# An antibody Fv against a Turicibacter acetyltransferase

The target was the [ribosomal protein bS18]-alanine N-acetyltransferase of Turicibacter, possibly a single domain of it: MMIRKMKESDISVLNQIHEELFHQSFNFVDYAAEKMFHYGIVLEDKGEILGYLVGQLVFEMGDLFYIAVNPTKRGNGYGLKLMDKFISDAKCLLAETISLEVRVSNQPAISLYEKCGFLRASVRKNYYSDGEDALLMVYYFNT

The starting binder was an antibody Fv: VH: QVQLVQSGAEVKKPGASVKVSCKAFGYSFTYHFIHWVRQAPGQGLEWVGWIFPYNGRTNYAQKFQGRVTMTRDTSISTAYMELSRLRSDDTAVYYCARFSPDQLGLGIWGQGTMVTVSS VL: DIQMTQSPSSVSASVGDRVTIACRASESLKYGANWYQQRPGKAPQLLIYASSKLQSGVPSRFSGSGSGTDFTLTINSLQPEDFATYYCQQLSFRSGTFGGGTKLEIK

Predicted starting complex, target first:
Amino acid sequence: MMIRKMKESDISVLNQIHEELFHQSFNFVDYAAEKMFHYGIVLEDKGEILGYLVGQLVFEMGDLFYIAVNPTKRGNGYGLKLMDKFISDAKCLLAETISLEVRVSNQPAISLYEKCGFLRASVRKNYYSDGEDALLMVYYFNT
Amino acid sequence: QVQLVQSGAEVKKPGASVKVSCKAFGYSFTYHFIHWVRQAPGQGLEWVGWIFPYNGRTNYAQKFQGRVTMTRDTSISTAYMELSRLRSDDTAVYYCARFSPDQLGLGIWGQGTMVTVSS
Amino acid sequence: DIQMTQSPSSVSASVGDRVTIACRASESLKYGANWYQQRPGKAPQLLIYASSKLQSGVPSRFSGSGSGTDFTLTINSLQPEDFATYYCQQLSFRSGTFGGGTKLEIK
Repeated sequence: MMIRKMKESDISVLNQIHEELFHQSFNFVDYAAEKMFHYGIVLEDKGEILGYLVGQLVFEMGDLFYIAVNPTKRGNGYGLKLMDKFISDAKCLLAETISLEVRVSNQPAISLYEKCGFLRASVRKNYYSDGEDALLMVYYFNT
Repeated sequence: QVQLVQSGAEVKKPGASVKVSCKAFGYSFTYHFIHWVRQAPGQGLEWVGWIFPYNGRTNYAQKFQGRVTMTRDTSISTAYMELSRLRSDDTAVYYCARFSPDQLGLGIWGQGTMVTVSS
Repeated sequence: DIQMTQSPSSVSASVGDRVTIACRASESLKYGANWYQQRPGKAPQLLIYASSKLQSGVPSRFSGSGSGTDFTLTINSLQPEDFATYYCQQLSFRSGTFGGGTKLEIK
């Protein structure tokens, strides 16, 4: 079991997982190409992708865009492993913060982020297309 | 091809508001910062602020706090800048520009929108 | 806010000349300085980023240097298309301050 950078051969599987979980497309090409500041990692075991994380680290500001664990593999701490890697890499790159938005109804994700040290910052009303509010959460490296 | 296309020129009276649009083509609009920069006739470039389309967060230069509002509509890949309580010294070309993280800079610029404020 | 002081405000030069433009930041820049070229009636174009790196498609006669607070743009062997206005910029998530500009005119 290892966490590694995204690569081009992952894209087909990542598209399948992303569509299943988020019901929308995401362009993984620049993340798999390791373009500067595009952050993409996978959790892999024996050639199977168990989960992934995409975000960006630009200047002193990090953003988490998506974290996903294969639904059949949930409950094994894989989300925490992906988050820990992202936070560690952001620290090495001298980030000051990481920000994210999460559906207010997504308690499992909120609990994961709180375990990682993210703080609730604000609520954005009717943020998602179906009218659900978003919770803004922020991780601070130097406070 | 990657480009930003802005709305047309505007003529406004002092005290009015103006809203300039910036439509993105050829890239994933949602995940790239849009900056706004203005240039008064014969003057230099002046940074107004940025919006991050993913979450709608903004950061404005102190000079514009309270008068500028930046918004976006990700469904049509469009950013907006609204400037209120216009004064004659707001007469300028207003540019949108995409932050290019692989170049740490503003790599893609719109064509500019002339805003003229005259009584 | 970080201030960017650019000098000179204008330069007169001939085709083939070497020109150096200076930019000083009011505090040390973590990410270096950017340089933009603006031709009359056109939007600015990124030339140099992170102090010294050329944007794709920029001729090798352009170079940038500097660190901390002091940055320079050098143009070797000026060409007719290089007569334009040049701006330095500091860029971070907190601000994006431009220098006052240097107009490069044909002598």

The site included a hydrophobic stretch of the target (V58, F59 and M61) and the loop residues M36 and F37. Acidic E60 and E96 faced the light chain, while the target's strand residues D63, F65, S99, E101 and R124 faced CDR-H2. Numbering is sequential along each chain and follows no antibody scheme.

All structures and binding outcomes here were computed, not measured. Each variant was compared with the template, meaning the best design up to that point.

## The acidic edge and neighboring loops

The light-chain R94H variant was predicted to be affinity-enhancing. In CDR-L3, arginine had formed salt bridges with target E60 and E96. Histidine lay against both and hydrogen-bonded to E96, while light-chain S92 gained a hydrogen bond to target E60. A close approach between the positive charges of heavy-chain R57 and target R124 also disappeared. A compact polar ring may have fitted this edge better than a long charged side chain. The variant became the template.

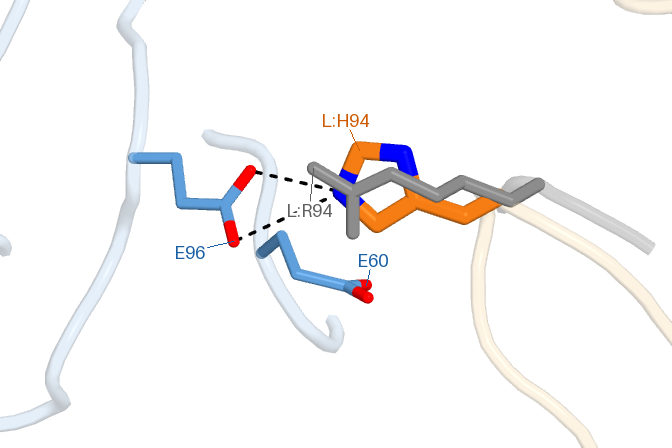
Light-chain R94H beside target E60 and E96, with the old side chain gray, the new one orange and target residues blue. Here and below, any dashes link polar atoms that lie close in one sampled model; the text counts only contacts that most of the models share.

The binder was next altered by heavy-chain F33Y and light-chain F93S, and its modelled grip tightened. In CDR-H1, F33 had only grazed target Q56 and D63, whereas tyrosine rested against V58. In CDR-L3, serine gave up the ring's contacts with target V58 and F59, kept the M61 contact and the backbone hydrogen bond to E60, and added a side-chain bond to E60. Light-chain S92 lost its bond to that glutamate, and heavy-chain P101 lost contact with target V58. Neither mutation could be credited alone, and both were carried forward.

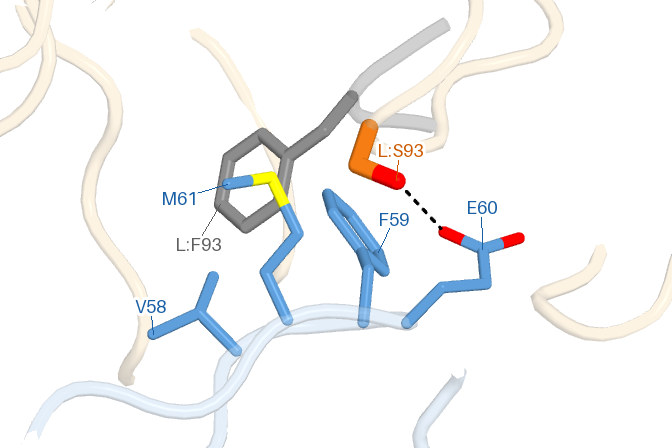
Light-chain F93S with target V58, F59, E60 and M61.

Heavy-chain D102G was expected to leave binding about unchanged. Aspartate and glycine alike merely brushed target M36, so this CDR-H3 side chain probably contributed little. The template was kept.

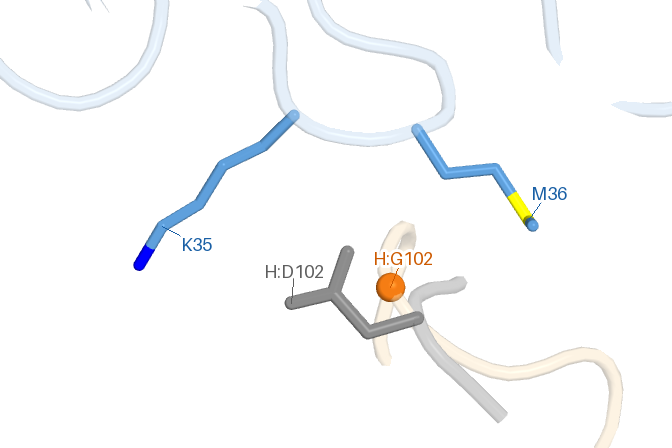
Heavy-chain D102G near target K35 and M36.

Light-chain Y31H seemed to leave predicted affinity where it was. Like tyrosine, histidine at this CDR-L1 position lay against target F59 and E60, and it also hydrogen-bonded to E60. One polar ring could apparently stand in for another, but the mutation was not adopted.

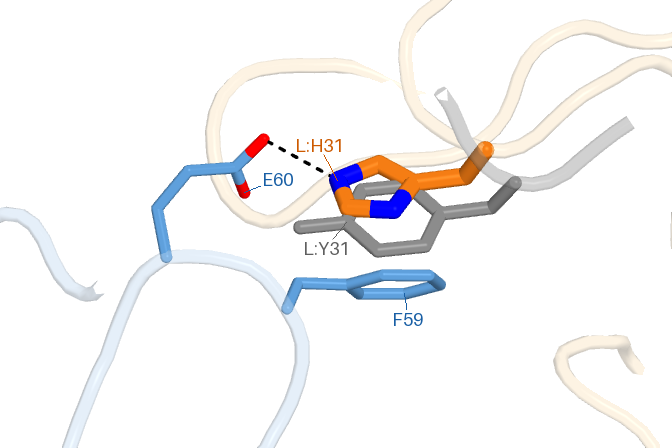
Light-chain Y31H with target F59 and E60.

## CDR-H2 and the target's strands

When heavy-chain R57V was introduced, the prediction was looser binding. Arginine had hydrogen-bonded to target S99, whereas valine, short and nonpolar, made only glancing contact with target R124. The lost polar reach probably outweighed a new hydrogen bond from light-chain K30 to the backbone of target L94. The template retained arginine.

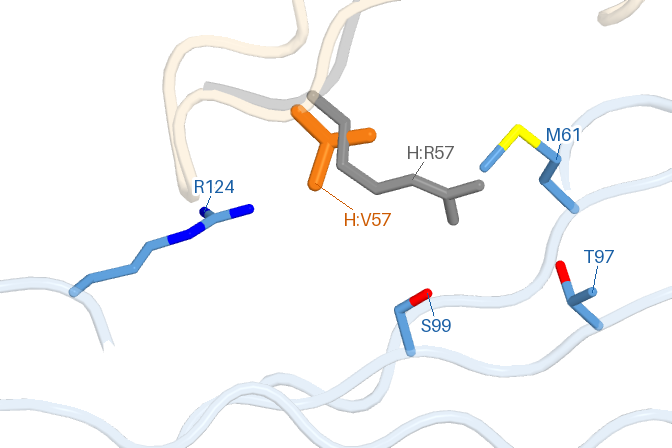
Heavy-chain R57V with target M61, T97, S99 and R124.

In predicted binding, heavy-chain N55E and L104M together made the binder inferior to the template. Asparagine had hydrogen-bonded to target D63. Glutamate placed a negative charge beside that aspartate, though it preserved the contacts with target E101 and R124. In CDR-H3, methionine kept leucine's contacts with target F37 and F59 and added M36. Charge repulsion was a plausible cause, but the mutations were not separated, and both were dropped.

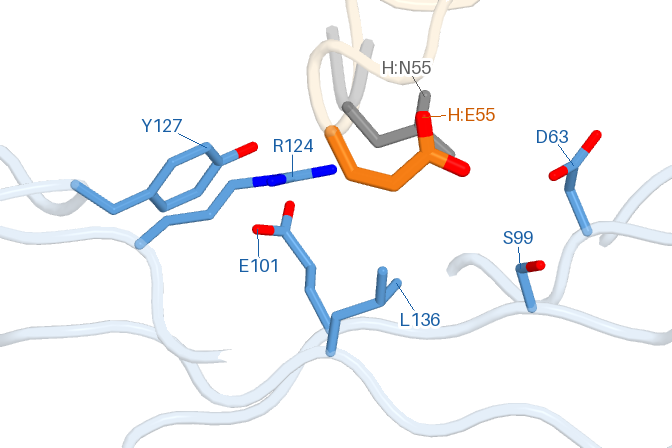
Heavy-chain N55E among target D63, S99, E101, R124 and Y127.

## The surfaces around target F59 and R124

The heavy-chain F99L variant was computed to be affinity-enhancing. Phenylalanine in CDR-H3 had touched target V58 and F59. Leucine kept only F59, and heavy-chain P101 lost its packing against target F37. These losses did not explain the gain, although a smaller, more flexible side chain may have fitted more easily. The variant became the template.

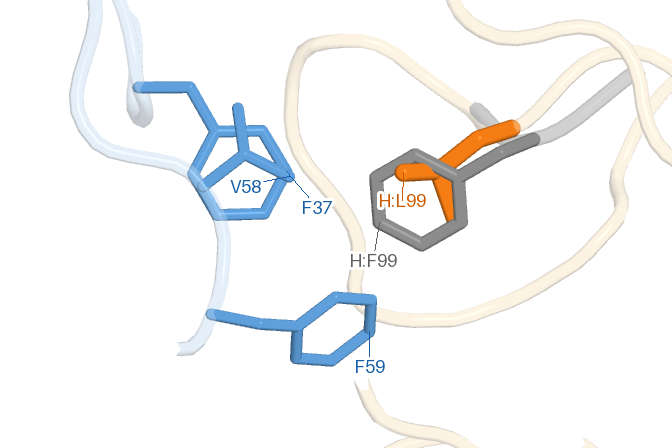
Heavy-chain F99L with target F37, V58 and F59.

The binder was then altered by light-chain Y31I, which loosened its predicted grip. Tyrosine had contacted target F59 and E60 and hydrogen-bonded to the E60 backbone, but isoleucine reached only F59. Together with the tolerated histidine, this suggested that the position needed a polar ring able to engage E60. Tyrosine stayed.

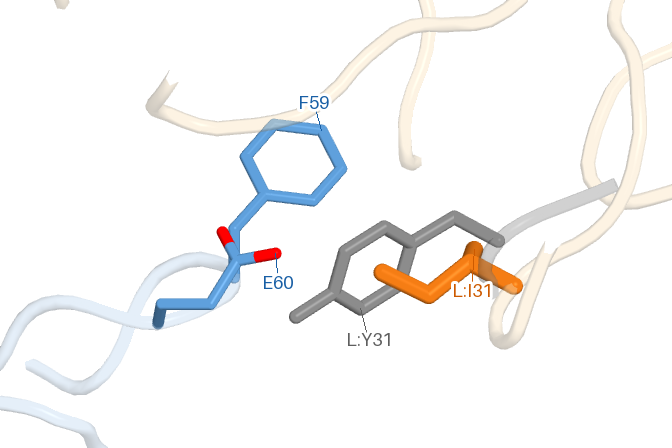
Light-chain Y31I with target F59 and E60.

The expectation for heavy-chain G56W was essentially unchanged binding. Glycine in CDR-H2 had scarcely reached target R124, whereas tryptophan lay against R124 and Y127. Heavy-chain R72 also ceased to sit near the like charge of target R124. The added contact brought no evident benefit, and the template stood.

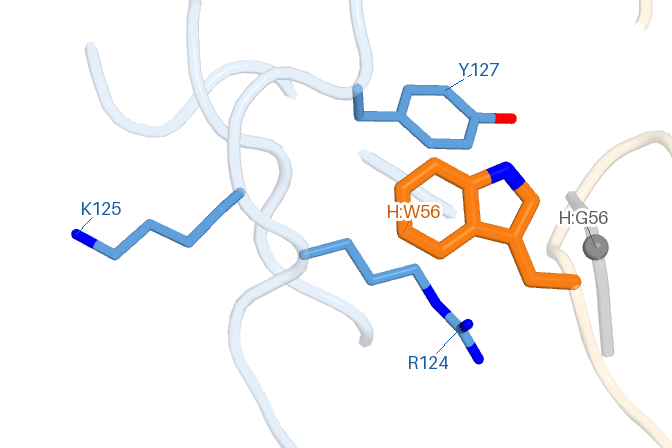
Heavy-chain G56W beside target R124, K125 and Y127.

Heavy-chain Y33F appeared to leave computed affinity higher. Restoring the starting phenylalanine removed a hydrogen bond to target D63, kept the V58 contact and added one with M61. Elsewhere, heavy-chain R72 no longer lay near target R124, and light-chain H94 lost contact with target E60. Burying the hydroxyl may have cost more than its bond repaid. The result also hinted that light-chain F93S had driven the earlier paired gain, although the background had since changed. This variant became the template.

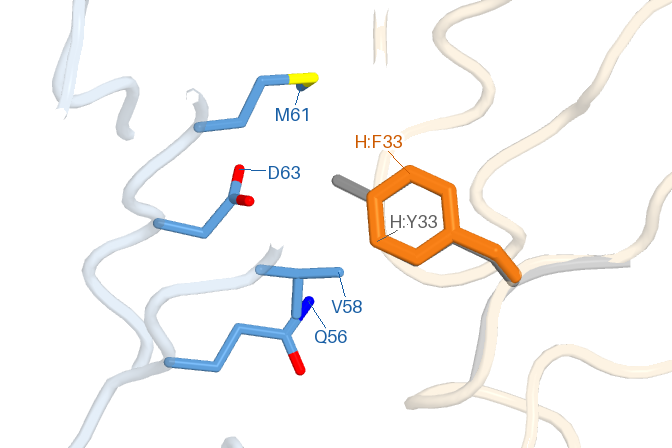
Heavy-chain Y33F with target Q56, V58, M61 and D63.

When light-chain L91Y was introduced, the prediction was far looser binding. Both side chains at this CDR-L3 position rested against target F59, so the contacts did not account for the large loss. The longer, hydroxyl-bearing ring may have crowded a space suited to leucine. The mutation was discarded.

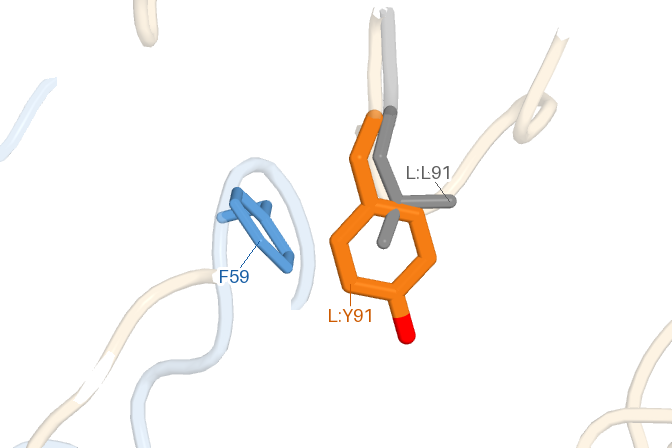
Light-chain L91Y beside target F59.

## The heavy-chain loops at target F65 and F37

In modelled binding, heavy-chain Y54L and P101F together left the binder inferior to the template. Leucine in CDR-H2 still touched target F65 and kept a backbone hydrogen bond to Y127, but lost tyrosine's bond to the F65 backbone. In CDR-H3, proline had skimmed target M36, F37 and H38, and phenylalanine settled against H38. Heavy-chain Y31 lost contact with target F26, heavy-chain R57 lost its salt bridge to target D63, and light-chain H94 regained contact with target E60. The loss could not be assigned to either mutation, and neither was kept.

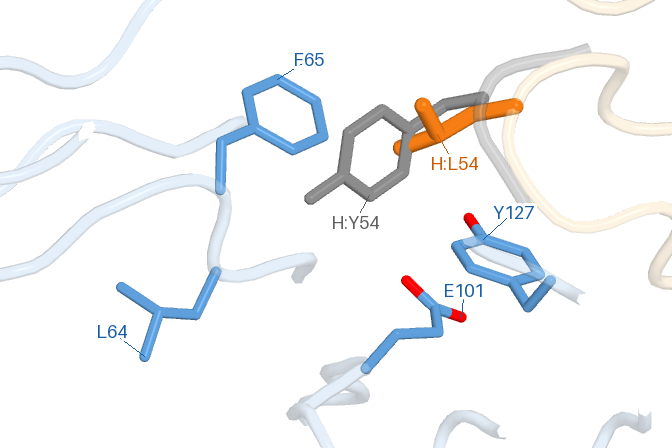
Heavy-chain Y54L with target L64, F65, E101 and Y127.

The heavy-chain Y54E variant was predicted to be affinity-lowering. Glutamate still touched target F65 and added a hydrogen bond to Y127, but it lost the bond to the F65 backbone and brought negative charge near target E101. Heavy-chain F52 also lost contact with target D63. Both replacements of tyrosine thus lacked its hydroxyl bond, a plausible shared weakness, here perhaps compounded by repulsion. The template was unchanged.

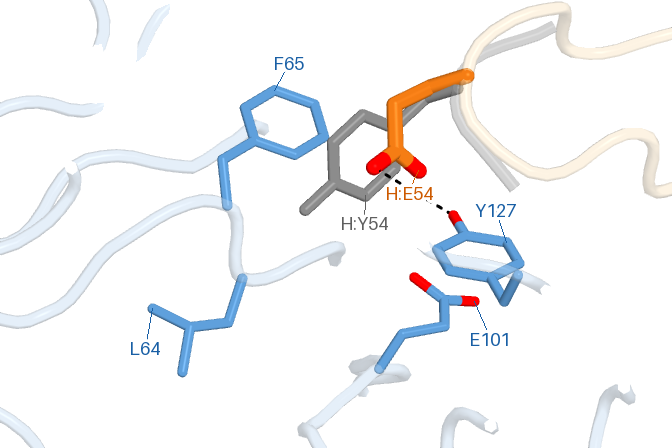
Heavy-chain Y54E with target L64, F65, E101 and Y127.

The binder was altered by heavy-chain L104G, and its predicted grip stayed much as it was. Leucine had lain against target M36, F37 and F59, while glycine hardly reached F37 and F59. Light-chain H94 regained contact with target E60, and heavy-chain R72 approached target R124. The leucine's packing was apparently dispensable, but the template was retained.

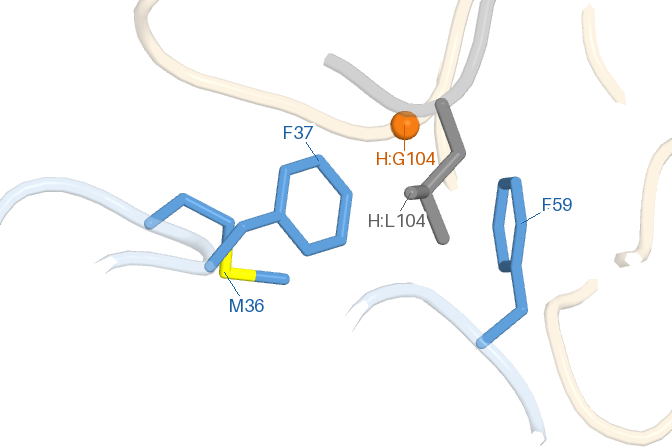
Heavy-chain L104G with target M36, F37 and F59.

## The whole interface

The best design, predicted to bind far better than the start, carried heavy-chain F99L and light-chain F93S and R94H: VH: QVQLVQSGAEVKKPGASVKVSCKAFGYSFTYHFIHWVRQAPGQGLEWVGWIFPYNGRTNYAQKFQGRVTMTRDTSISTAYMELSRLRSDDTAVYYCARLSPDQLGLGIWGQGTMVTVSS VL: DIQMTQSPSSVSASVGDRVTIACRASESLKYGANWYQQRPGKAPQLLIYASSKLQSGVPSRFSGSGSGTDFTLTINSLQPEDFATYYCQQLSSHSGTFGGGTKLEIK

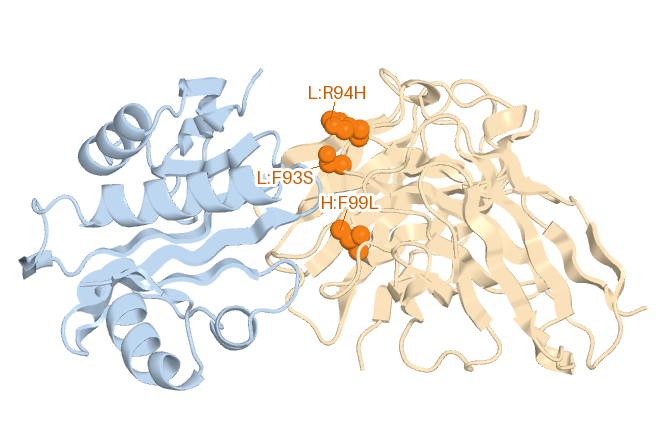
The final complex, with the target pale blue, the binder pale orange and side chains that differ from the start as orange spheres.

In this confidently modelled interface, the predictions favored nonpolar side chains against target V58, F59 and M61: phenylalanine at heavy-chain 33, and leucine at heavy-chain 99 and light-chain 91. At target E60 and E96, they favored light-chain hydrogen-bonding groups, namely a polar ring at 31, histidine at 94 and probably serine at 93. Along the target's strands, they favored keeping heavy-chain Y54, R57 and probably N55 for their polar bonds. Heavy-chain Y31, W50 and F52 supplied aromatic contacts but were never varied.

The predictions argued against tyrosine at light-chain 91 above all, and also against glutamate near target D63 or E101 and aliphatic replacements for hydrogen-bonding side chains. Adding bulk at heavy-chain 56, or removing it at 102 or 104, made little predicted difference.